# Substitutions in a minibinder against a HigB family toxin

The surface this binder covers is a stretch of β-strands and their neighboring helices and loops, where nonpolar side chains lie beside several arginines. It belongs to a bacterial HigB family toxin from a type II toxin-antitoxin system. The binder, a 69-residue miniprotein, meets it mainly through its first two helices. All structures and binding effects here are computed predictions, not measurements.

Target sequence: MRRIITRKRLREYAENHPRAKASLLHWEKTTLAASWRTPADLKQSFNDVDAVEVASGHTIYVFNIERNAHRLIAAIHFNMGMVFVLRILTHREYDQGNWKENL

Starting binder: MSESEVLEYLEDAAKIHKEEFRANYSKEKARSLFLIVVNVIGVSKEMLAKKEEKLFKKFVKFVKKAISQ

Predicted complex (target, then binder):
Amino acid sequence: MRRIITRKRLREYAENHPRAKASLLHWEKTTLAASWRTPADLKQSFNDVDAVEVASGHTIYVFNIERNAHRLIAAIHFNMGMVFVLRILTHREYDQGNWKENL
Amino acid sequence: MSESEVLEYLEDAAKIHKEEFRANYSKEKARSLFLIVVNVIGVSKEMLAKKEEKLFKKFVKFVKKAISQ
């Protein structure tokens, strides 16, 4: 993908969650090296990725970070090769579901 | 999604694309990127119907600020 908006969110989360740092760096590297043209291509890079429709009707993608300890929530513009990091949550925060109310 | 969060994504998008705008700025290119951003991050139809031009004017200011730095 051409751009991650923004990589600052990855750095800030890794600083606050050092055990997630290596997995976030792997996600970033894999994402920048990939050429995802469709949602199916995500599965080739990240087998466990989930597509979720939010109340607004748009689709977001949920990635597992450090096994199941964290969730990275992104929006993707496939044609422009842009990935928007919307939320990075612990599994507990994700399961609470509050993040859906603001997306 | 709040207006302030939308503006954060728009500002970050302007910063990341600053070299492309510095090389060849046009208001048409700025509007194209603006519409891509607001649609991809899921800005509601209600917010866009009420605030699209306000948000776009702020995005243009972010772009001009980014290319001046």
């Amino acid at each position: 993908m051409r751009r991650i908006i923004t990589r600052k969110r990855l750095r800030e989360y890794a600083e606050n969650h050092p055990r997630a740092k290596a997995s976030l760096l792997h996600w970033e590297k894999t994402t920048l090296a990939a050429s995802w043209r469709t949602p199916a291509d995500l599965k080739q890079s990240f087998n466990d990725v989930d597509a979720v429709e939010v109340a607004s009707g748009h689709t977001i993608y949920v990635f597992n970070i450090e096994r199941n300890a964290h969730r990275l929530i992104a929006a993707i513009h496939f044609n422009m090769g842009m990935v928007f990091v919307l939320r990075i949550l612990t599994h507990r925060e994700y399961d609470q579901g509050n993040w859906k109310e603001n997306l | 999604m709040s207006e302030s969060e939308v503006l954060e994504y728009l500002e970050d998008a302007a910063k990341i694309h600053k070299e492309e705008f510095r090389a060849n700025y046009s208001k048409e290119k700025a509007r194209s990127l603006f519409l891509i951003v607001v649609n991809v991050i899921g800005v509601s139809k209600e917010m866009l119907a009420k605030k699209e031009e306000k948000l776009f004017k702020k995005f243009v200011k972010f772009v001009k600020k980014a290319i001046s730095q």

Each step alters the reference, meaning the best design so far, and is compared with it. Substitutions are always in the binder.

## Step 1: Glu8Asp

Binder Glu8, in helix 1, forms a salt bridge with target Arg9. How does Glu8Asp look for binding?

Result: Poor; predicted binding deteriorates, and the reference stays. Asp8 loses the bridge and only grazes target Lys8. Aspartate is shorter and less suited to helices, and either could matter.

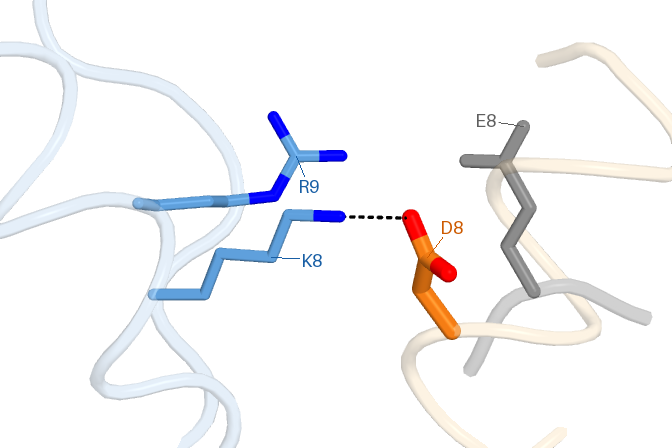
Glu8Asp near target Lys8 and Arg9, with the old side chain gray, the new one orange and target residues blue. In every panel, a dashed line is a polar contact in that particular model; some don't hold up in repeat predictions, and the text doesn't count them.

## Step 2: Glu5Tyr, Tyr9Trp and Ile16Tyr

In helix 1, Glu5 pairs with target Arg87, and Ile16 lies against target Arg3 and Ile5. Binder Tyr9 touches target Arg9 and Leu86, hydrogen bonding to that arginine and the backbone of Val85 and Leu86. Are Glu5Tyr, Tyr9Trp and Ile16Tyr together a gain, a loss or a wash?

Result: A large predicted loss, so all are dropped. The binder can no longer be placed reliably. The bigger aromatic side chains may crowd the interface, but none can be blamed individually.

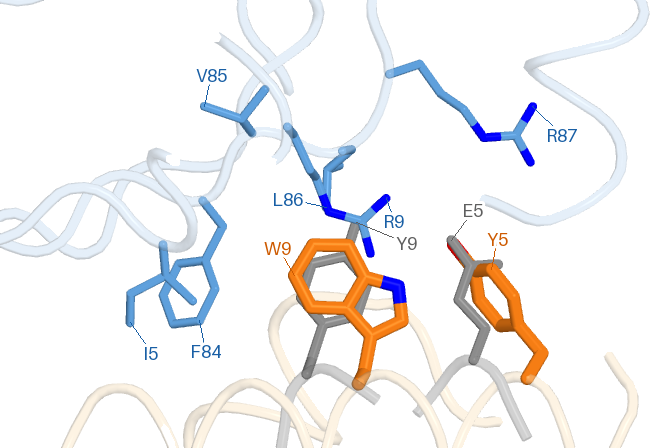
Tyr9Trp and Glu5Tyr with target Ile5, Arg9, Phe84, Val85, Leu86 and Arg87.

## Step 3: Glu8His

Binder Glu8 still pairs with target Arg9. What is the binding verdict on Glu8His?

Result: Indifferent, with no real predicted change; Glu8 stays. His8 makes no lasting contact with the target. The bridge therefore seems dispensable, and its loss alone is unlikely to explain the aspartate result.

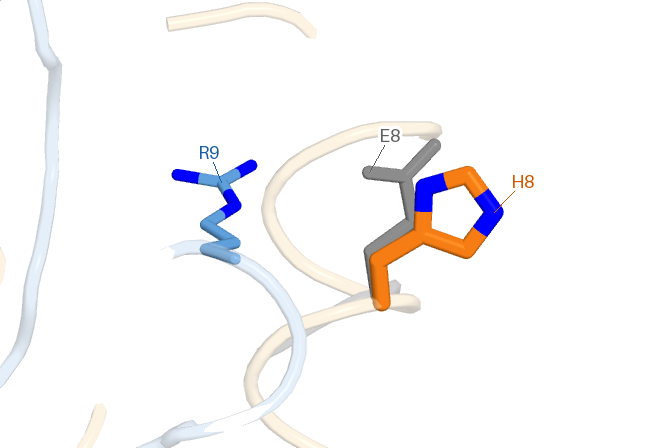
Glu8His beside target Arg9.

## Step 4: Glu8Pro

The same glutamate, bridged to target Arg9, now becomes proline. In which direction does Glu8Pro push binding?

Result: Downward in the prediction, and it is set aside. Pro8 just brushes target Thr6. Binder Tyr9 gains contact with target Ile5 and Thr6 but loses its packing against Arg9 and its bond to the Leu86 backbone. Proline and aspartate both suit helices less than histidine does, suggesting that helix stability matters here.

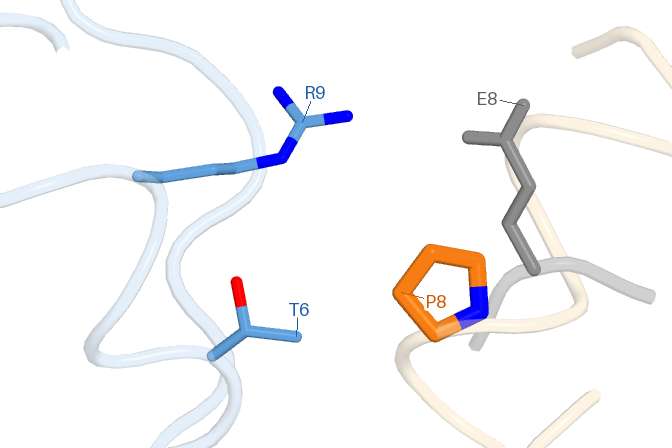
Glu8Pro with target Thr6 and Arg9.

## Step 5: Ile16Ser

Binder Ile16 rests against target Arg3 and Ile5, in a strand. Does Ile16Ser move affinity up or down?

Result: Up, by a large predicted margin, and this becomes the reference. Ser16 leaves Ile5, stays against Arg3 and makes a backbone hydrogen bond to it. Binder Glu5 gains contact with target Arg9, while Tyr9 reaches target Ile5 and Thr6 and loses its Leu86 backbone bond. A small residue probably lets helix 1 settle closer to the strand.

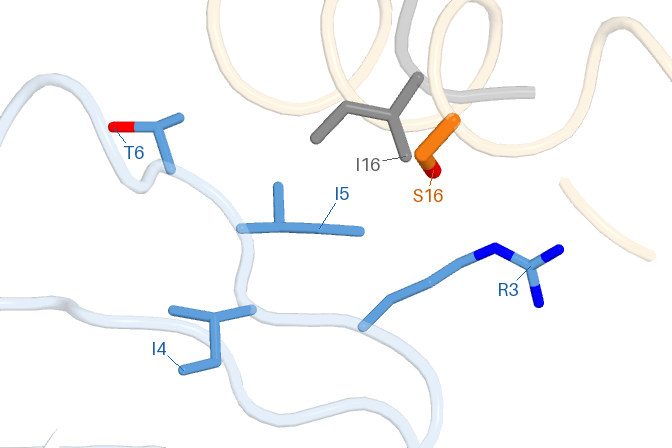
Ile16Ser with target Arg3, Ile4, Ile5 and Thr6.

## Step 6: Tyr9Ile

Binder Tyr9 now touches target Ile5, Thr6, Arg9, Phe84, Val85 and Leu86, with hydrogen bonds to Arg9 and the Val85 backbone. Should Tyr9Ile leave binding intact or change it?

Result: Change it for the better, as modelled; the reference takes Ile9. It touches only target Phe84, and binder Glu5, Asp12 and Ser16 lose packing against target Arg9, Ile5 and Arg3, respectively. These contacts do not explain the gain, though a compact nonpolar residue may fit more easily.

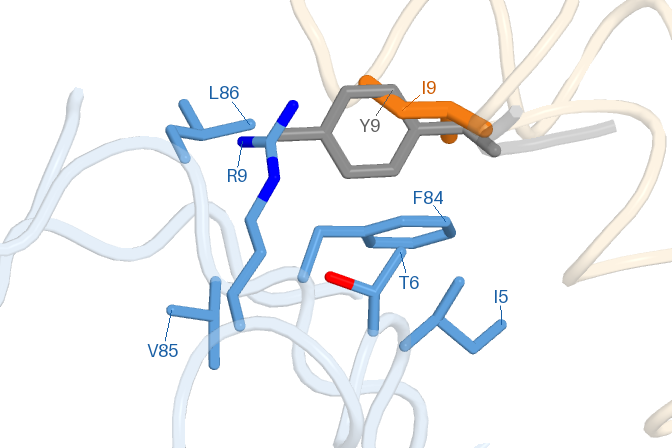
Tyr9Ile with target Ile5, Thr6, Arg9, Phe84, Val85 and Leu86.

## Step 7: Ala13Val, Ala30Val and Val40Thr

Ala13, in helix 1, touches target Ile5. In helix 2, Ala30 has no consistent target partner, while Val40 sits against target Ile76, His77 and Phe84. How do Ala13Val, Ala30Val and Val40Thr look together?

Result: Promising; predicted binding improves, and all three enter the reference. Val13 adds target Met82, Thr40 adds target Ala75, and Val30 still lacks a partner. Binder His17 replaces Leu33 against Met82. Fuller packing may help, but no single substitution can be credited.

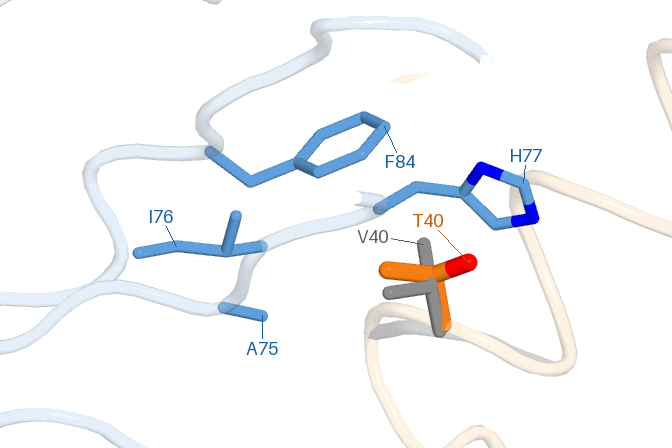
Val40Thr with target Ala75, Ile76, His77 and Phe84.

## Step 8: Ile41Val

Ile41, in helix 2, leans on target Phe84 and Leu86. Is Ile41Val a gain, a loss or a wash?

Result: A predicted wash, so Ile41 stays. Val41 keeps both partners, suggesting that a slightly smaller branched side chain covers this nonpolar patch adequately.

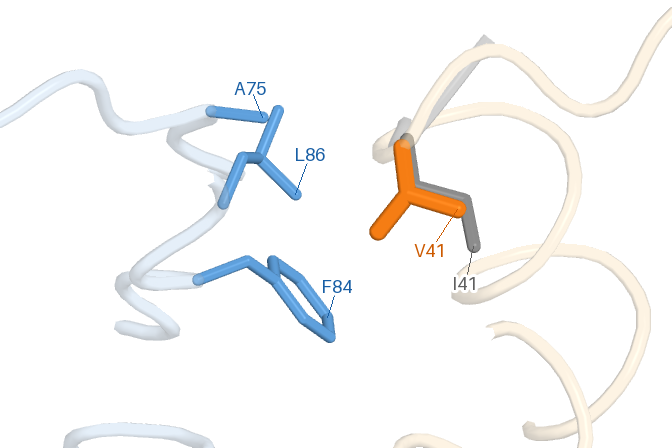
Ile41Val with target Ala75, Phe84 and Leu86.

## Step 9: Glu20Gln

Glu20, in helix 1, forms salt bridges with target Arg2 and Arg3. What is the verdict on Glu20Gln?

Result: Indifferent; predicted binding hardly moves, and the reference stands. Gln20 gives up the bridges and only skims Arg3. Water may compete with these ion pairs enough that a neutral residue of similar shape serves equally well.

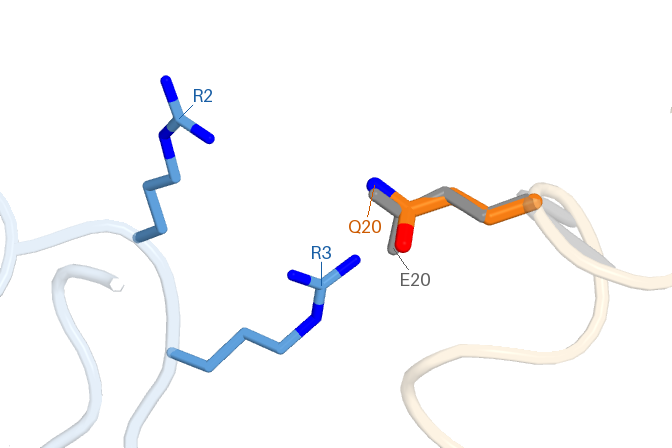
Glu20Gln with target Arg2 and Arg3.

## Step 10: Gly42Asn

Gly42, in the loop after helix 2, makes glancing contact with target Ser56 and His58. Which way does Gly42Asn push binding?

Result: Steeply downward in the prediction; Gly42 stays. Asn42 hydrogen bonds to the backbone of target Asn102 and touches Leu103. However, binder Ser16 loses a hydrogen bond to target Arg3, and Thr40 loses target Ile76. The loop may need glycine's small size or backbone freedom to seat the helices.

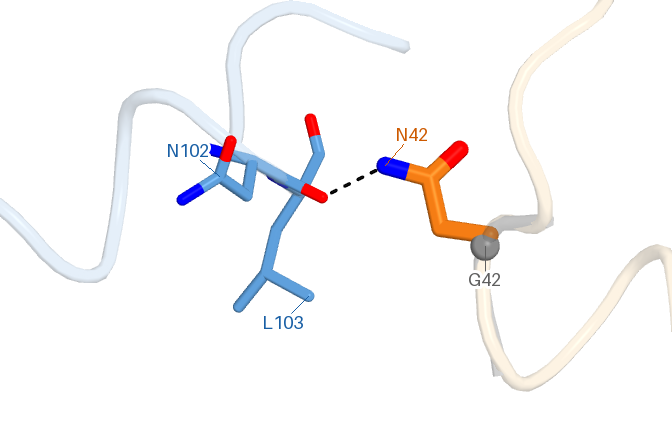
Gly42Asn with target Asn102 and Leu103, the old binder overlaid on the new pose.

## Step 11: Ser16Phe

Binder Ser16 now hydrogen bonds to target Arg3 through both backbone and side chain. Does Ser16Phe raise or lower affinity?

Result: It lowers predicted affinity and is not kept. Phe16 retains the backbone bond and lies against target Arg3 and Ile5, but the hydroxyl bond is gone, as is binder Glu20's bridge to Arg3. As with isoleucine, nonpolar bulk seems a poorer match than serine.

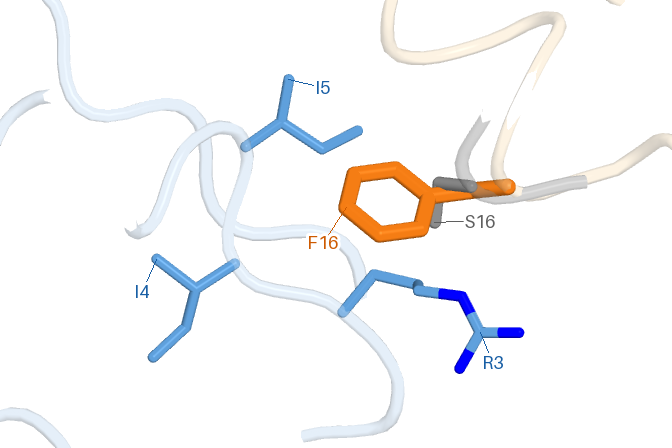
Ser16Phe with target Arg3, Ile4 and Ile5.

## Step 12: Ile9Glu, Asp12Arg and His17Leu

Along helix 1, Ile9 touches target Phe84 and Asp12 touches target Thr6. His17 hydrogen bonds to target Arg3 and rests against it and Met82. Should Ile9Glu, Asp12Arg and His17Leu leave binding intact or change it?

Result: Change it, much for the worse by prediction; the reference stands. No dependable bound arrangement emerges. A charge beside Phe84, an arginine facing a basic surface and the loss of histidine's bonding groups are all plausible, inseparable causes.

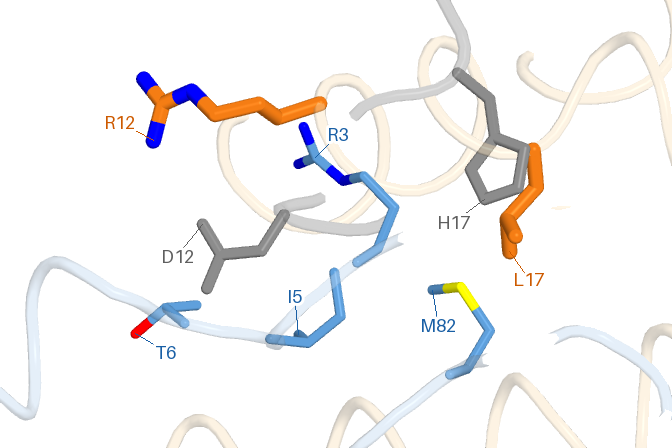
His17Leu and Asp12Arg with target Arg3, Ile5, Thr6 and Met82.

## Step 13: Ile36Glu

Ile36, in helix 2, contacts target His77 and Met80. How does Ile36Glu look for binding?

Result: Unremarkable, with predicted binding about unchanged; Ile36 stays. Glu36 keeps both partners and hydrogen bonds to His77, while binder Leu33 gains target Met80. The new bond may offset the cost of placing a charge there.

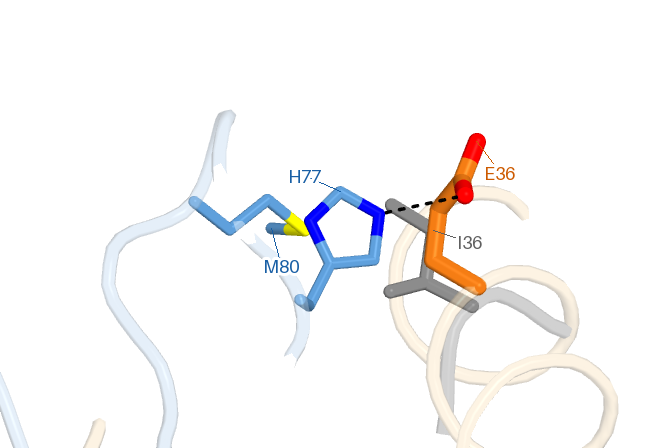
Ile36Glu with target His77 and Met80.

## Step 14: Met1Ser, Ile9Glu and Asp12Glu

Binder Met1 shares a backbone hydrogen bond with target Asn102, while Ile9 meets target Phe84 and Asp12 meets target Thr6. Are Met1Ser, Ile9Glu and Asp12Glu a gain, a loss or a wash?

Result: A heavy predicted loss, and none is kept. The binder moves, leaving Ser1 only faintly touching Asn102. Glu9 pairs with target Arg9 and Glu12 with target Lys8, but binder Glu5 loses its bridges to Arg9 and Arg87, and Val13 leaves target Ile5. Ile9Glu appears in this setback and in step 12, making it a suspect, though it is never tested alone.

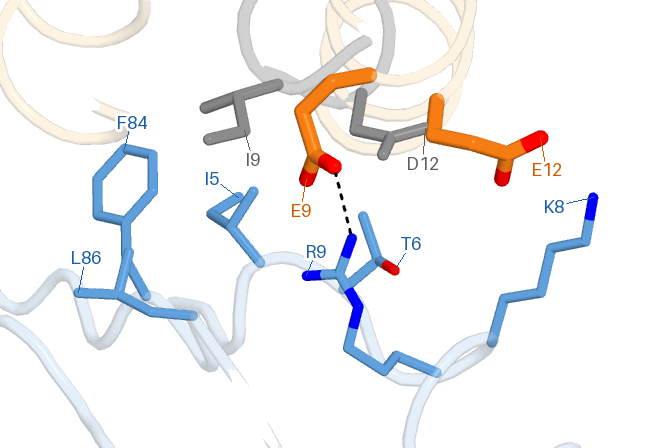
Ile9Glu and Asp12Glu with target Ile5, Thr6, Lys8, Arg9, Phe84 and Leu86.

## Step 15: Glu20Trp

Binder Glu20 still bridges target Arg2 and Arg3. What is the verdict on Glu20Trp?

Result: Unfavorable, with much weaker predicted binding; Glu20 stays. Trp20 finds no stable partner and the binder repositions. Despite new polar contacts with target Lys8 and His77, binder Met1, Glu5 and Ile9 lose target Asn102, Arg87 and Phe84, respectively. Since glutamine is tolerated, the large ring is a likelier cause than the missing charge.

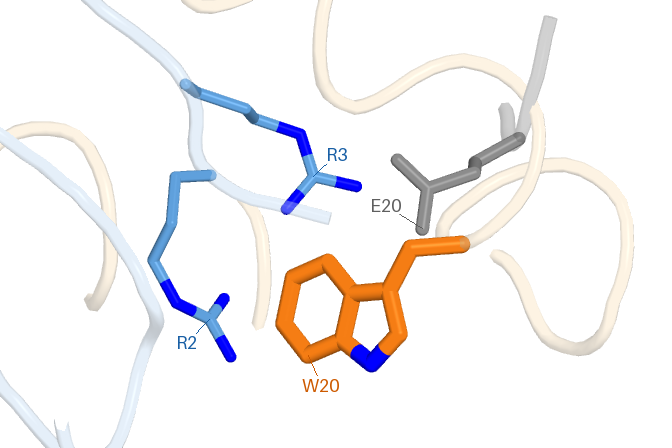
Glu20Trp with target Arg2 and Arg3.

## Step 16: Ser16Trp

Binder Ser16 holds target Arg3 by backbone and hydroxyl. In which direction does Ser16Trp push binding?

Result: Downward, as computed, so serine stays. Trp16 keeps the backbone bond, covers target Arg3 and Ile5, and bonds to the backbone of target Ile4. Yet binder Val13 and His17 both lose target Met82, and His17 loses its Arg3 bond. The ring probably props its neighbors away from the surface.

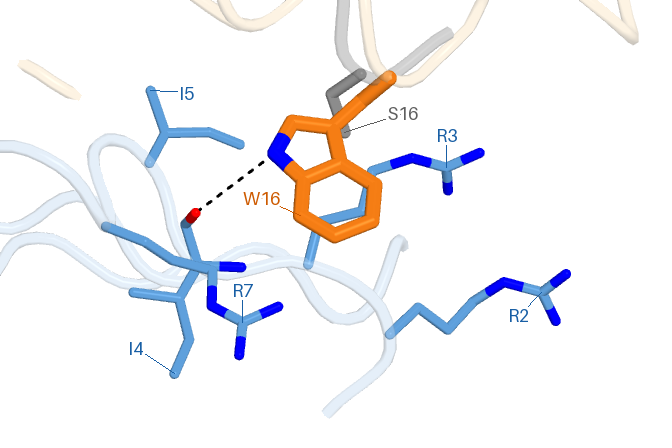
Ser16Trp with target Arg2, Arg3, Ile4, Ile5 and Arg7.

## Step 17: Val37Leu

Val37, in helix 2, sits against target Phe84. Does Val37Leu send affinity up or down?

Result: Down in the prediction, and Val37 stays. Leu37 additionally reaches target Met82, and binder Leu33 gains target Met80, but Thr40 loses target Ala75. The longer side chain may disturb an already snug fit.

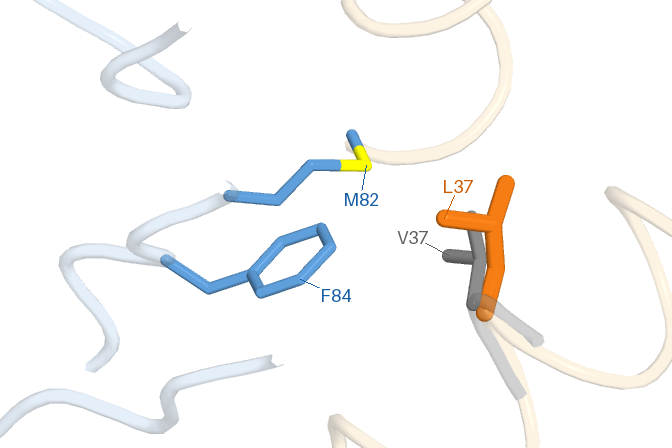
Val37Leu with target Met82 and Phe84.

## Step 18: Ile41Tyr

Binder Ile41 covers target Phe84 and Leu86. Should Ile41Tyr leave binding intact or change it?

Result: Change it, with a large predicted decline; the reference stands. Tyr41 keeps both partners, touches target Ile5 and hydrogen bonds to the backbone of Ile5 and Val85. The binder is displaced, however: Met1 loses target Asn102, and Glu5 loses target Arg9 and Arg87. With valine tolerated, tyrosine appears too large.

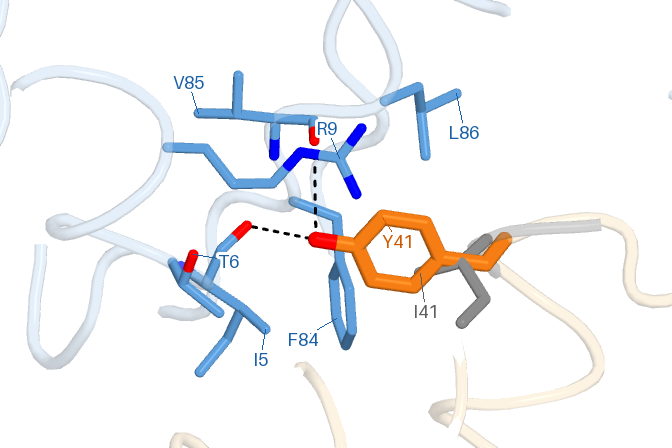
Ile41Tyr with target Ile5, Thr6, Arg9, Phe84, Val85 and Leu86, the old binder overlaid on the new pose.

## The final design

The best design is the reference from step 7, carrying Tyr9Ile, Ala13Val, Ile16Ser, Ala30Val and Val40Thr. It is predicted to bind far better than the starting design, with a confidently modelled interface.

Final binder: MSESEVLEILEDVAKSHKEEFRANYSKEKVRSLFLIVVNTIGVSKEMLAKKEEKLFKKFVKFVKKAISQ

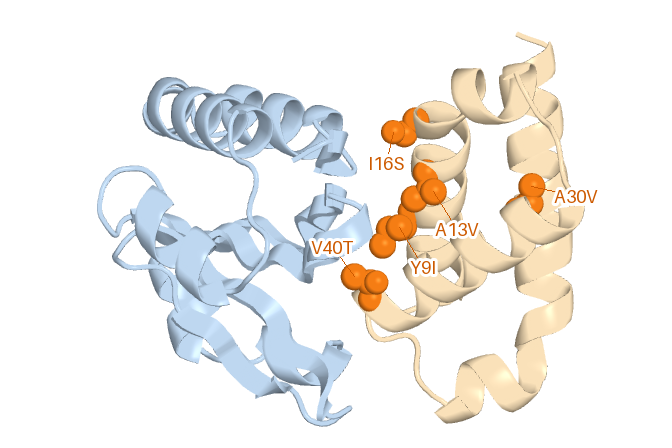
The final complex, target pale blue and binder pale orange, with side chains that differ from the start as orange spheres.

## What this target wants

The predictions favor compact side chains around target Phe84: isoleucine at binder position 9, valine at 37, and isoleucine or valine at 41. Binder Val13 and Thr40 extend the packing toward target Ile5, Met82 and Ala75, though their benefit is seen only in combination with Val30.

At target Arg3 they favor small, polar Ser16, with binder His17 bonding alongside. Binder Glu5's bridges to target Arg9 and Arg87 and Met1's backbone bond to Asn102 vanish in several weaker models and look worth preserving. Other positions are more forgiving: 8 accepts histidine, 20 glutamine and 36 glutamate.

The predictions disfavor aromatic bulk at binder positions 16, 20 and 41, leucine at 37, aspartate or proline at 8, asparagine in place of Gly42, and possibly glutamate at 9. On this surface, an added contact seldom appears to pay when it unseats those around it.